# Swapping residues in a nanobody against a Teratosphaeriaceae protein

The target was the pyrroline-5-carboxylate reductase catalytic N-terminal domain-containing protein from Teratosphaeriaceae.

Target sequence: MAPIPIGLCGKSSGMASAFAQKLLPEYEIVHHFQSTAEVHNQLPALLKGQSIRPASGVGTNADSHPTQVPLAIVVGRGFSESELQEMRTLEGAHTIPWLYPDPLKSMASTLSGPFLLDAIAKRTKACLGAHVVAEGKDVASGEKGKVWYF

Starting nanobody, numbered sequentially rather than by an antibody scheme: EVQLQASGGGLVQAGGSLRLSCAASGRTYRIVNMAWFRQAPGKEREFVTAIFWRLGDTSYTDSVKGRFTISRDNAKNTVYLEMNSLKPEDTAVYYCATEVYAYGNKPSKPENYDYWGQGTQVTVSS

The two are predicted to dock like this:
């Protein structure tokens, strides 16, 4: 069963790689963006069908195989809400759902290291399952362009 | 996998109109674009038009610009080809195809299309 292609905004390449492993087998991080500038320069082109490799080297689009277009974007807490809203003004941003961590849940966590990452991945998968996965179909129109909190 | 079913072909007089449909099923969330190609007897398959799934950008070969219109119905995962002012040289088997990877925004290259439908015959009499 092929995993669903997801994009990830995360400031740390190492953390992004570790997180990507936790989303398998259901979800595959195909493209990783480390900054709002990378999102601005790469995401609209990718959504238009251009073959864009992640500058960070993280995500399966970094490899030599054919490029996949992400069905949704997961934004890490290293990005502020104002950065999230700015990225959502980009051409094509309205065609995909966006996921962002609930700040209250992040601040309340006492977990660290791999346990924190496991908890975040579990919540991310639940959110993706609720708003992105549609029995092999494209994302429902009511889910597109919105921010869903995990 | 994505499955494609093309329909709507037929016989029409020059100057007439025809509407083709291509219905997609299966893992349709993978679709990057959908395109129409055509092949006349004794000729190579040629690009006609494509529509990109996310933003709806369209591309047309020069010989059909202004006469053919591609559109989509997202709810049905279907694209349509409205063909107007048909000419005898439009006679061909029309194939729909889909690209499920981003091969660099080159919709006219048939080798970039991962799944193909069965053809539907369009015949334009003079």
């Amino acid at each position: 069963m092929a995993p669903i292609p997801i994009g990830l905004c995360g400031k740390s390449s190492g953390m992004a790689s570790a997180f990507a492993q936790k989303l398998l087998p259901e979800y595959e991080i195909v493209h990783h963006f480390q900054s709002t500038a990378e999102v601005h320069n790469q995401l609209p082109a990718l959504l238009k069908g251009q073959s864009i490799r992640p500058a960070s080297g993280v995500g399966t689009n970094a490899d030599s195989h054919p490029t996949q277009v992400p069905l949704a974007i997961v934004v890490g807490r290293g990005f502020s809400e104002s950065e999230l809203q700015e990225m959502r003004t980009l051409e094509g941003a309205h065609t995909i759902p966006w996921l962002y961590p609930d700040p209250l849940k992040s601040m309340a966590s006492t977990l660290s290291g791999p346990f924190l990452l496991d908890a975040i991945a579990k919540r991310t998968k639940a959110c993706l399952g609720a708003h992105v996965v549609a029995e092999g179909k494209d994302v429902a129109s009511g889910e597109k362009g919105k921010v869903w909190y995990f | 996998e994505v499955q494609l079913q093309a329909s709507g072909g037929g016989l029409v007089q020059a100057g007439g109109s025809l509407r083709l449909s291509c219905a997609a099923s299966g893992r349709t969330y993978r679709i990057v674009n959908m395109a129409w190609f055509r092949q006349a007897p004794g000729k190579e398959r040629e690009f006609v038009t494509a529509i990109f799934w996310r933003l709806g950008d369209t591309s047309y070969t020069d010989s059909v610009k202004g006469r053919f219109t591609i559109s989509r119905d997202n709810a049905k995962n279907t694209v349509y080809l409205e063909m107007n002012s048909l000419k005898p040289e439009d006679t061909a088997v029309y194939y729909c195809a889909t690209e499920v990877y981003a091969y660099g925004n080159k919709p006219s290259k048939p080798e970039n299309y991962d799944y193909w439908g069965q053809g539907t015959q369009v015949t334009v009499s003079s």

Every structure and binding effect described here came from a prediction model rather than a laboratory test.

## Round 1: Tyr29→Leu + Tyr101→Leu

The Tyr29→Leu + Tyr101→Leu variant was predicted to be a weaker binder than the starting design, which remained the running best. The binder's Tyr29, in CDR1, had rested against target Ile4, Pro5, Leu71, Gly136 and Lys137, and its Tyr101, in CDR3, against target Pro66, Thr67 and Gln68. The variant could not be placed reliably. Leucine may have lacked the breadth of an aromatic ring at either site.

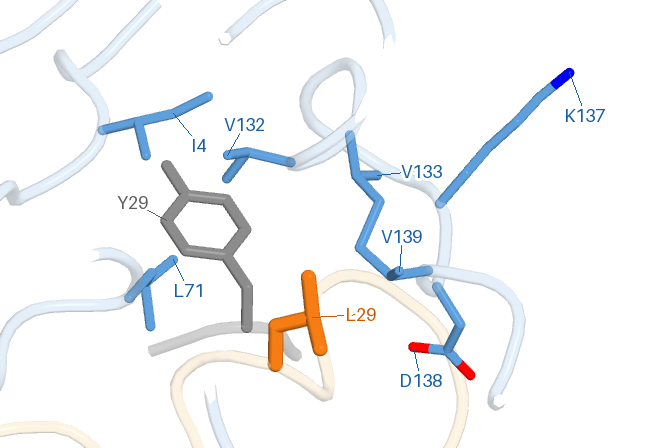
Tyr29→Leu, with the old side chain gray, the new one orange, and target residues including Ile4, Leu71 and Lys137 blue. Only one of the repeated predictions is pictured each time, with dashes for its possible hydrogen bonds; the text goes by what most predictions agree on, which may be fewer bonds.

## Round 2: Gly104→Ser + Asn105→Leu

With Gly104→Ser + Asn105→Leu, predicted affinity fell far below the running best. Both original CDR3 residues had made backbone hydrogen bonds with target Gly49, and Asn105 had also touched target Gln50. No dependable pose emerged. Side chains influence the shapes a backbone can adopt, so either swap may have distorted the loop.

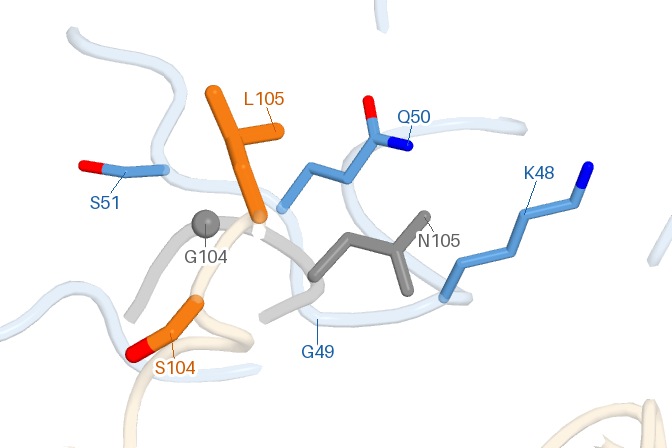
Gly104→Ser + Asn105→Leu beside target Lys48, Gly49, Gln50 and Ser51.

## Round 3: Glu99→Gln

Put simply, Glu99→Gln made the modelled binder stick less tightly. Its Glu99, in CDR3, had no consistent target partner, and the neutral glutamine only grazed target Gly49. Elsewhere, binder Arg54 lost its salt bridge to target Asp138, some packing disappeared, and binder Asp57 approached the similarly charged target Glu91. These costs probably outweighed a new hydrogen bond from binder Ala102 to target Thr67.

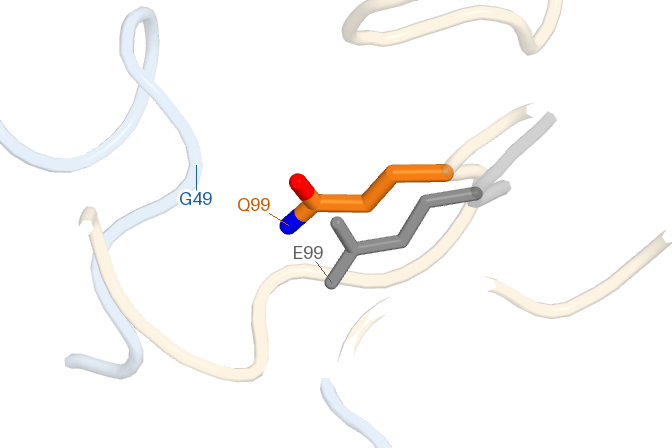
Glu99→Gln beside target Gly49.

## Round 4: Phe52→Ile + Arg54→Ser

The Phe52→Ile + Arg54→Ser variant was computed to be a far weaker binder than the running best. In CDR2, Phe52 had leaned on target Lys48 and Gly49, while Arg54 had touched target Leu47 and paired with Asp138. The new pose was uncertain, but serine cannot form that salt bridge, which may account for part of the drop.

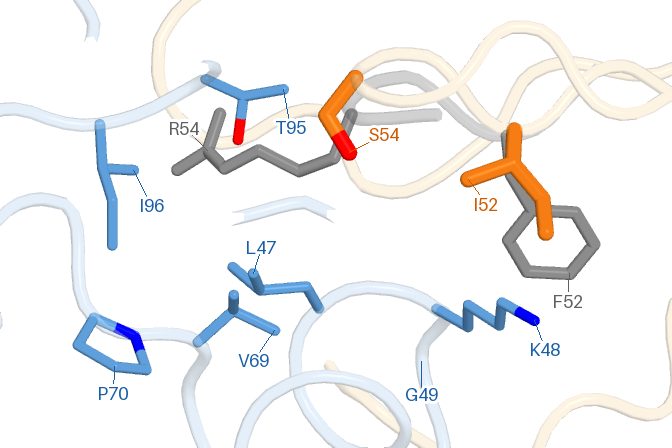
Phe52→Ile + Arg54→Ser near target Leu47, Lys48 and Gly49.

## Round 5: Phe52→Gly + Gly104→Ala

After Phe52→Gly + Gly104→Ala, predicted affinity was greatly diminished. Glycine removed the ring that had covered target Lys48 and Gly49, and alanine added a methyl group where the binder's backbone had bonded to Gly49. Either could have hurt, and the model offered no trustworthy pose.

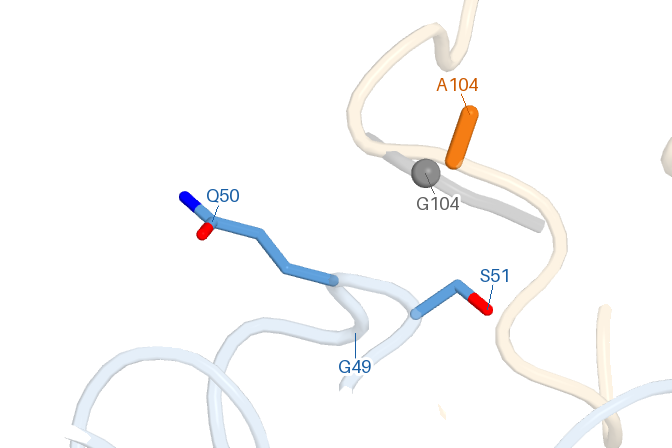
Gly104→Ala beside target Gly49, Gln50 and Ser51.

## Round 6: Arg27→Tyr + Thr28→Ile

Arg27→Tyr + Thr28→Ile loosened the binder's predicted hold on the target. In CDR1, Tyr27 touched target Met1 where arginine had touched target Ala2. Binder Ile28 kept threonine's backbone hydrogen bond with target Gly136 and added packing against target Lys137. These modest contact changes did not explain the decline.

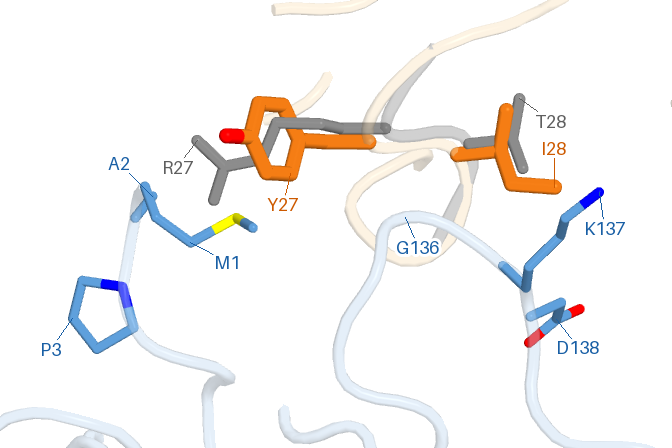
Arg27→Tyr + Thr28→Ile near target Met1, Ala2, Gly136 and Lys137.

## Round 7: Phe52→His + Glu99→Gln

The Phe52→His + Glu99→Gln variant was predicted to be a stronger binder and became the running best. Binder His52 still lay against target Lys48, and its polar ring added a hydrogen bond to the backbone of target Leu47. Binder Gln99 now bonded to the backbone of target Gly49, and binder Tyr103 took over from Gly104 as a backbone partner of that glycine. Since Glu99→Gln alone had hurt, histidine apparently made the difference, by itself or in cooperation with glutamine.

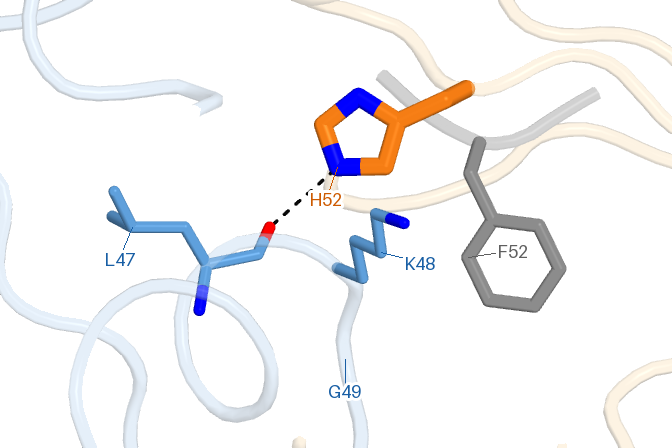
Phe52→His beside target Leu47, Lys48 and Gly49.

## Round 8: His52→Arg

With His52→Arg, computed affinity diminished versus the new running best. Arginine still touched target Lys48 but lost the hydrogen bond to target Leu47, and binder Tyr103 lost a backbone bond with target Ser51. A long, positive side chain was probably a poor substitute for a compact ring next to a lysine.

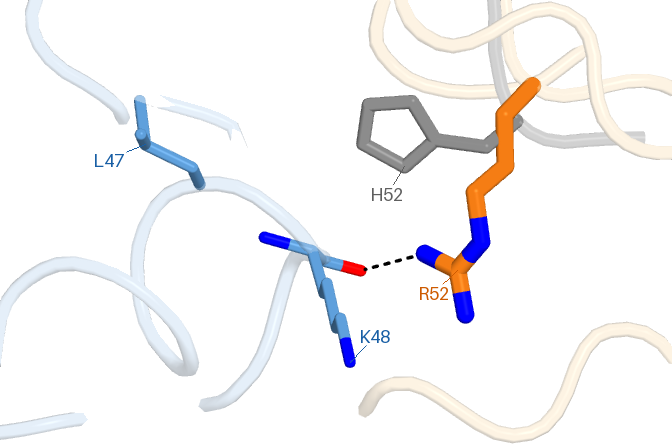
His52→Arg beside target Leu47 and Lys48.

## Round 9: Leu55→Asp

Leu55→Asp made the modelled binder stick more tightly, and it joined His52 and Gln99 in the running best. In CDR2, leucine had merely rested against target Lys48 and Thr95. Aspartate formed a salt bridge with Lys48, and binder Asp57 gained one too. Binder Arg54 also picked up a hydrogen bond to the backbone of target Thr95 and contact with target Val139. Matching the lysine's charge seems to have helped the surrounding loop settle.

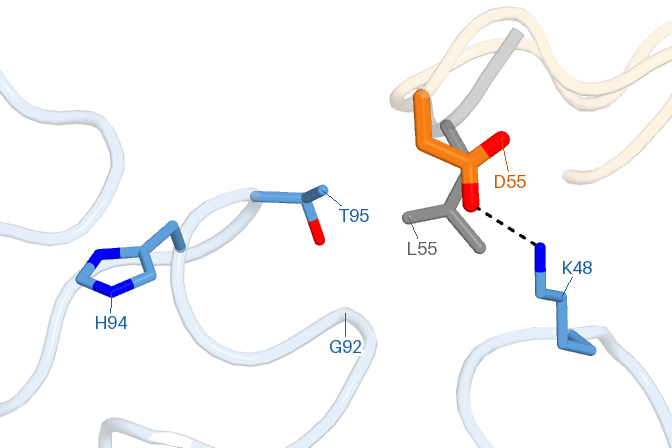
Leu55→Asp near target Lys48, Gly92, His94 and Thr95.

## Round 10: His52→Glu + Ala102→Leu

The His52→Glu + Ala102→Leu variant was predicted to bind far more weakly than the running best. Binder Ala102, in CDR3, had nestled among target Gly49, Gln50, Ser51 and Thr67, hydrogen bonding to the last through its backbone. No reliable pose was found. Leucine may have been too big there, and charged glutamate could not donate histidine's hydrogen bond to target Leu47.

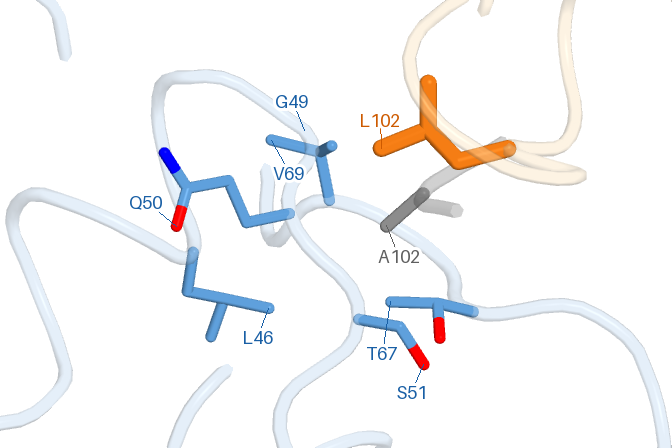
Ala102→Leu among target Gly49, Gln50, Ser51 and Thr67.

## Round 11: Tyr29→Glu

With Tyr29→Glu, predicted affinity dropped steeply. In the running best, the tyrosine had lain against target Leu71, whereas the variant could not be positioned with confidence. A charged carboxylate was probably ill suited to that hydrophobic neighbour.

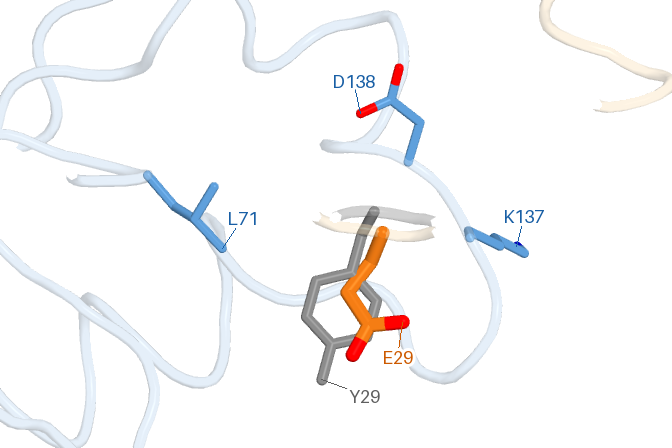
Tyr29→Glu laid onto the earlier design's pose, near target Leu71, Lys137 and Asp138.

## Round 12: Asp55→Thr + Tyr101→Trp

In the prediction, Asp55→Thr + Tyr101→Trp made the binder stick far less tightly. Its Thr55 only brushed target Gly92 and Thr95, and both salt bridges to target Lys48 vanished, as did the bond from binder Arg54 to target Thr95. Tryptophan kept tyrosine's contacts with target Pro66, Thr67 and Gln68. The lost charge looks the likelier cause, though neither swap was tested alone.

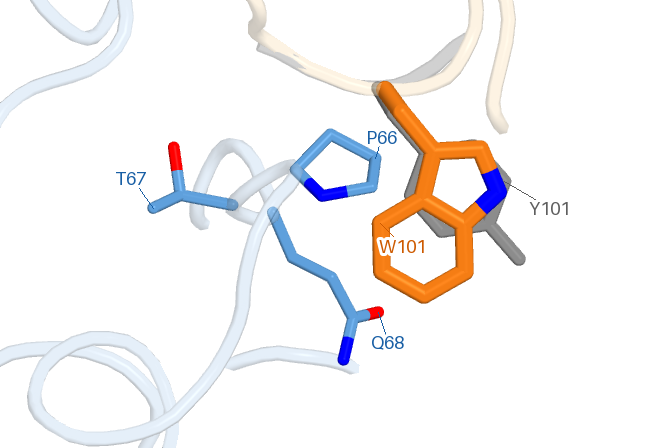
Tyr101→Trp against target Pro66, Thr67 and Gln68.

## Round 13: Arg54→Pro

The Arg54→Pro variant was computed to be a much weaker binder than the running best. Arginine had paired with target Asp138, bonded to the backbone of target Thr95, and lain along Thr95, Ile96 and Val139. The variant had no dependable pose. Proline lacks arginine's reach and charge, and may also have bent CDR2.

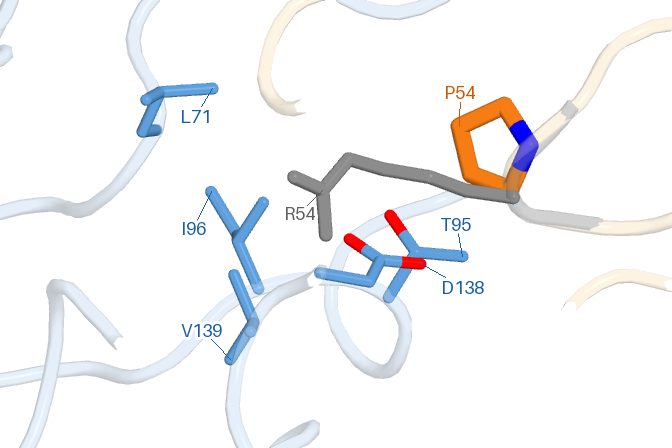
Arg54→Pro laid onto the earlier design's pose, near target Thr95, Ile96, Asp138 and Val139.

## Round 14: Tyr29→Phe + Gln99→Ser

After Tyr29→Phe + Gln99→Ser, modelled affinity was sharply reduced. Phenylalanine preserved the contact with target Leu71, but the shorter serine lost glutamine's hydrogen bond to target Gly49. Binder Asn33 also lost its bond to the backbone of target Lys48. That pattern points toward position 99 without ruling out a role for tyrosine's hydroxyl.

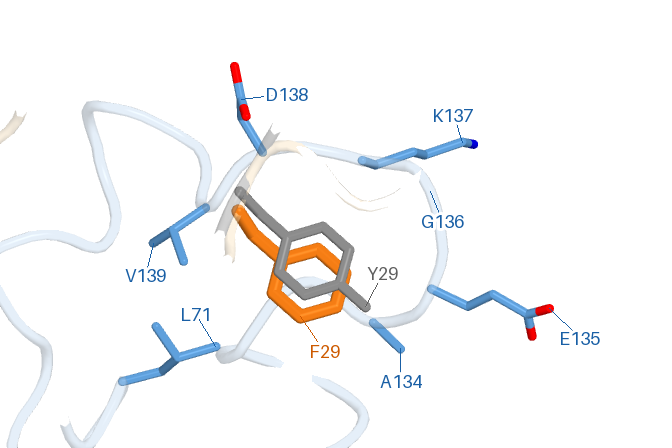
Tyr29→Phe near target Leu71, Gly136, Lys137 and Asp138.

## Round 15: Ala102→Val

Ala102→Val greatly loosened the binder's predicted grip. Alanine had fitted between the target's Gly49 to Ser51 stretch and Thr67, and with valine the pose became uncertain. Even two extra methyl groups apparently crowded a spot where the backbones needed to meet.

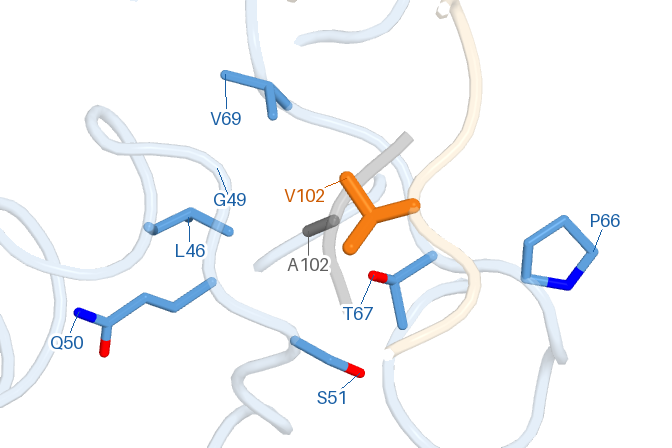
Ala102→Val among target Gly49, Gln50, Ser51 and Thr67.

## Round 16: His52→Tyr + Asp55→Phe

The His52→Tyr + Asp55→Phe variant was predicted to be a far weaker binder. Its Tyr52 touched target Lys48 without bonding to Leu47, and its Phe55 traded the salt bridge for packing against target Leu47, Lys48, Glu91 and Gly92. The added contacts, including two backbone bonds in CDR3, apparently could not repay the polar interactions lost.

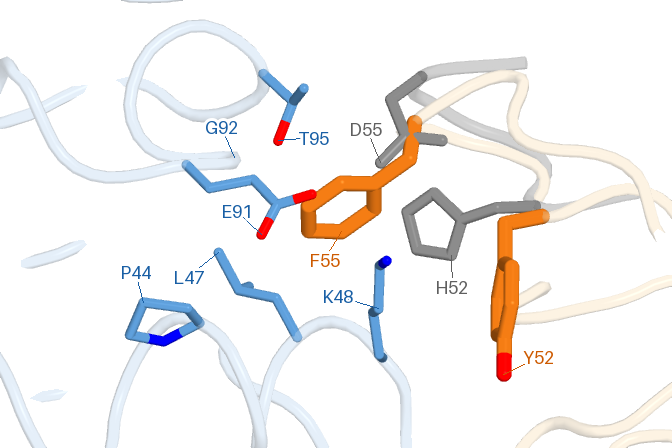
His52→Tyr + Asp55→Phe near target Leu47, Lys48, Glu91 and Gly92.

## Round 17: Val32→Trp

With Val32→Trp, computed affinity fell far short of the running best. Valine, in CDR1, had sat against target Val69, and the variant could not be placed convincingly. Tryptophan is also hydrophobic, so its size was the likely problem.

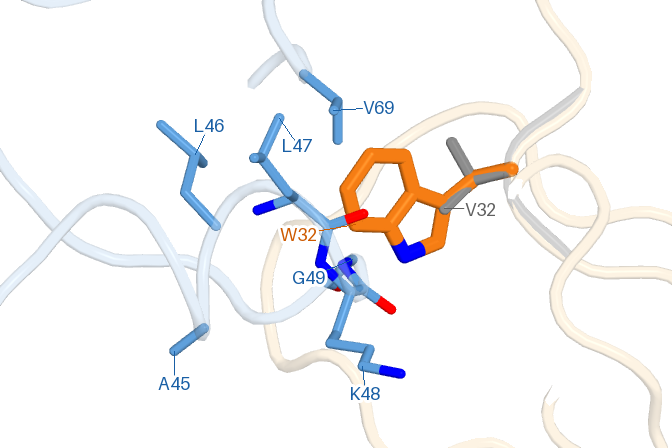
Val32→Trp laid onto the earlier design's pose, near target Leu47, Lys48 and Val69.

## Round 18: Val32→Ser + Asn33→Gln

Put simply, Val32→Ser + Asn33→Gln made the modelled binder stick much less tightly. No reliable pose emerged. Polar serine may have given up the hydrophobic contact with target Val69, while the longer glutamine may have misplaced the amide that had bonded to the backbone of target Lys48.

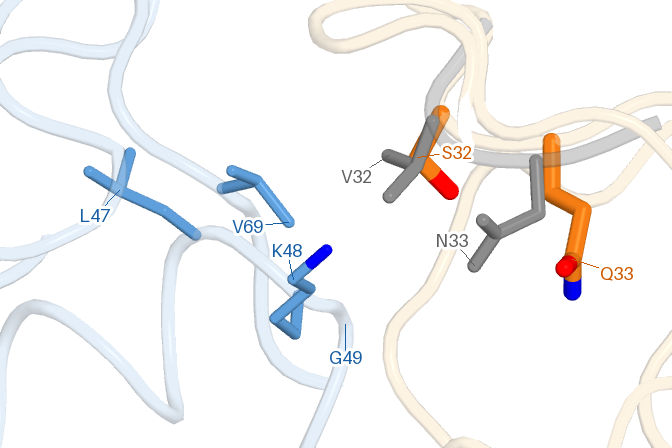
Val32→Ser + Asn33→Gln near target Leu47, Lys48, Gly49 and Val69.

## The final design: Phe52→His + Leu55→Asp + Glu99→Gln

The overall best came from round 9. It was predicted to bind far better than the starting nanobody, with moderate confidence in the modelled interface.

Final sequence: EVQLQASGGGLVQAGGSLRLSCAASGRTYRIVNMAWFRQAPGKEREFVTAIHWRDGDTSYTDSVKGRFTISRDNAKNTVYLEMNSLKPEDTAVYYCATQVYAYGNKPSKPENYDYWGQGTQVTVSS

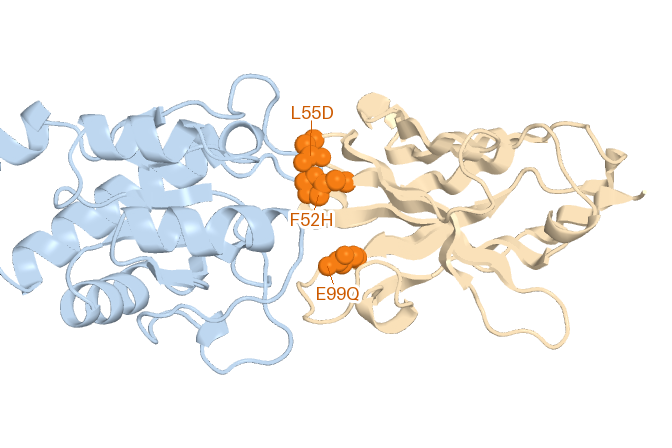
The final complex, with the target pale blue, the binder pale orange, and binder His52, Asp55 and Gln99 as orange spheres.

## What this target wants from a binder

The predictions favored polar partners for the target's Leu47 to Ser51 stretch. Binder Asn33, His52 and Gln99 hydrogen bonded to its backbone, as did the backbone of binder Tyr103, although Gln99 featured in a gain only alongside His52. Complementary charges were favored too: binder Asp55 and Asp57 for target Lys48, and binder Arg54 for target Asp138.

Around that core, the predictions favored tyrosine at binder position 29 against target Leu71, tyrosine at 101 against target Pro66 to Gln68, a modest hydrophobic residue at 32 against target Val69, and a tiny alanine at 102. They disfavored extra bulk at 32 or 102, glutamate at 29, arginine at 52 and proline at 54. Paired swaps that removed the binder's Asp55 or Gly104 also fared badly, so both are best left in place.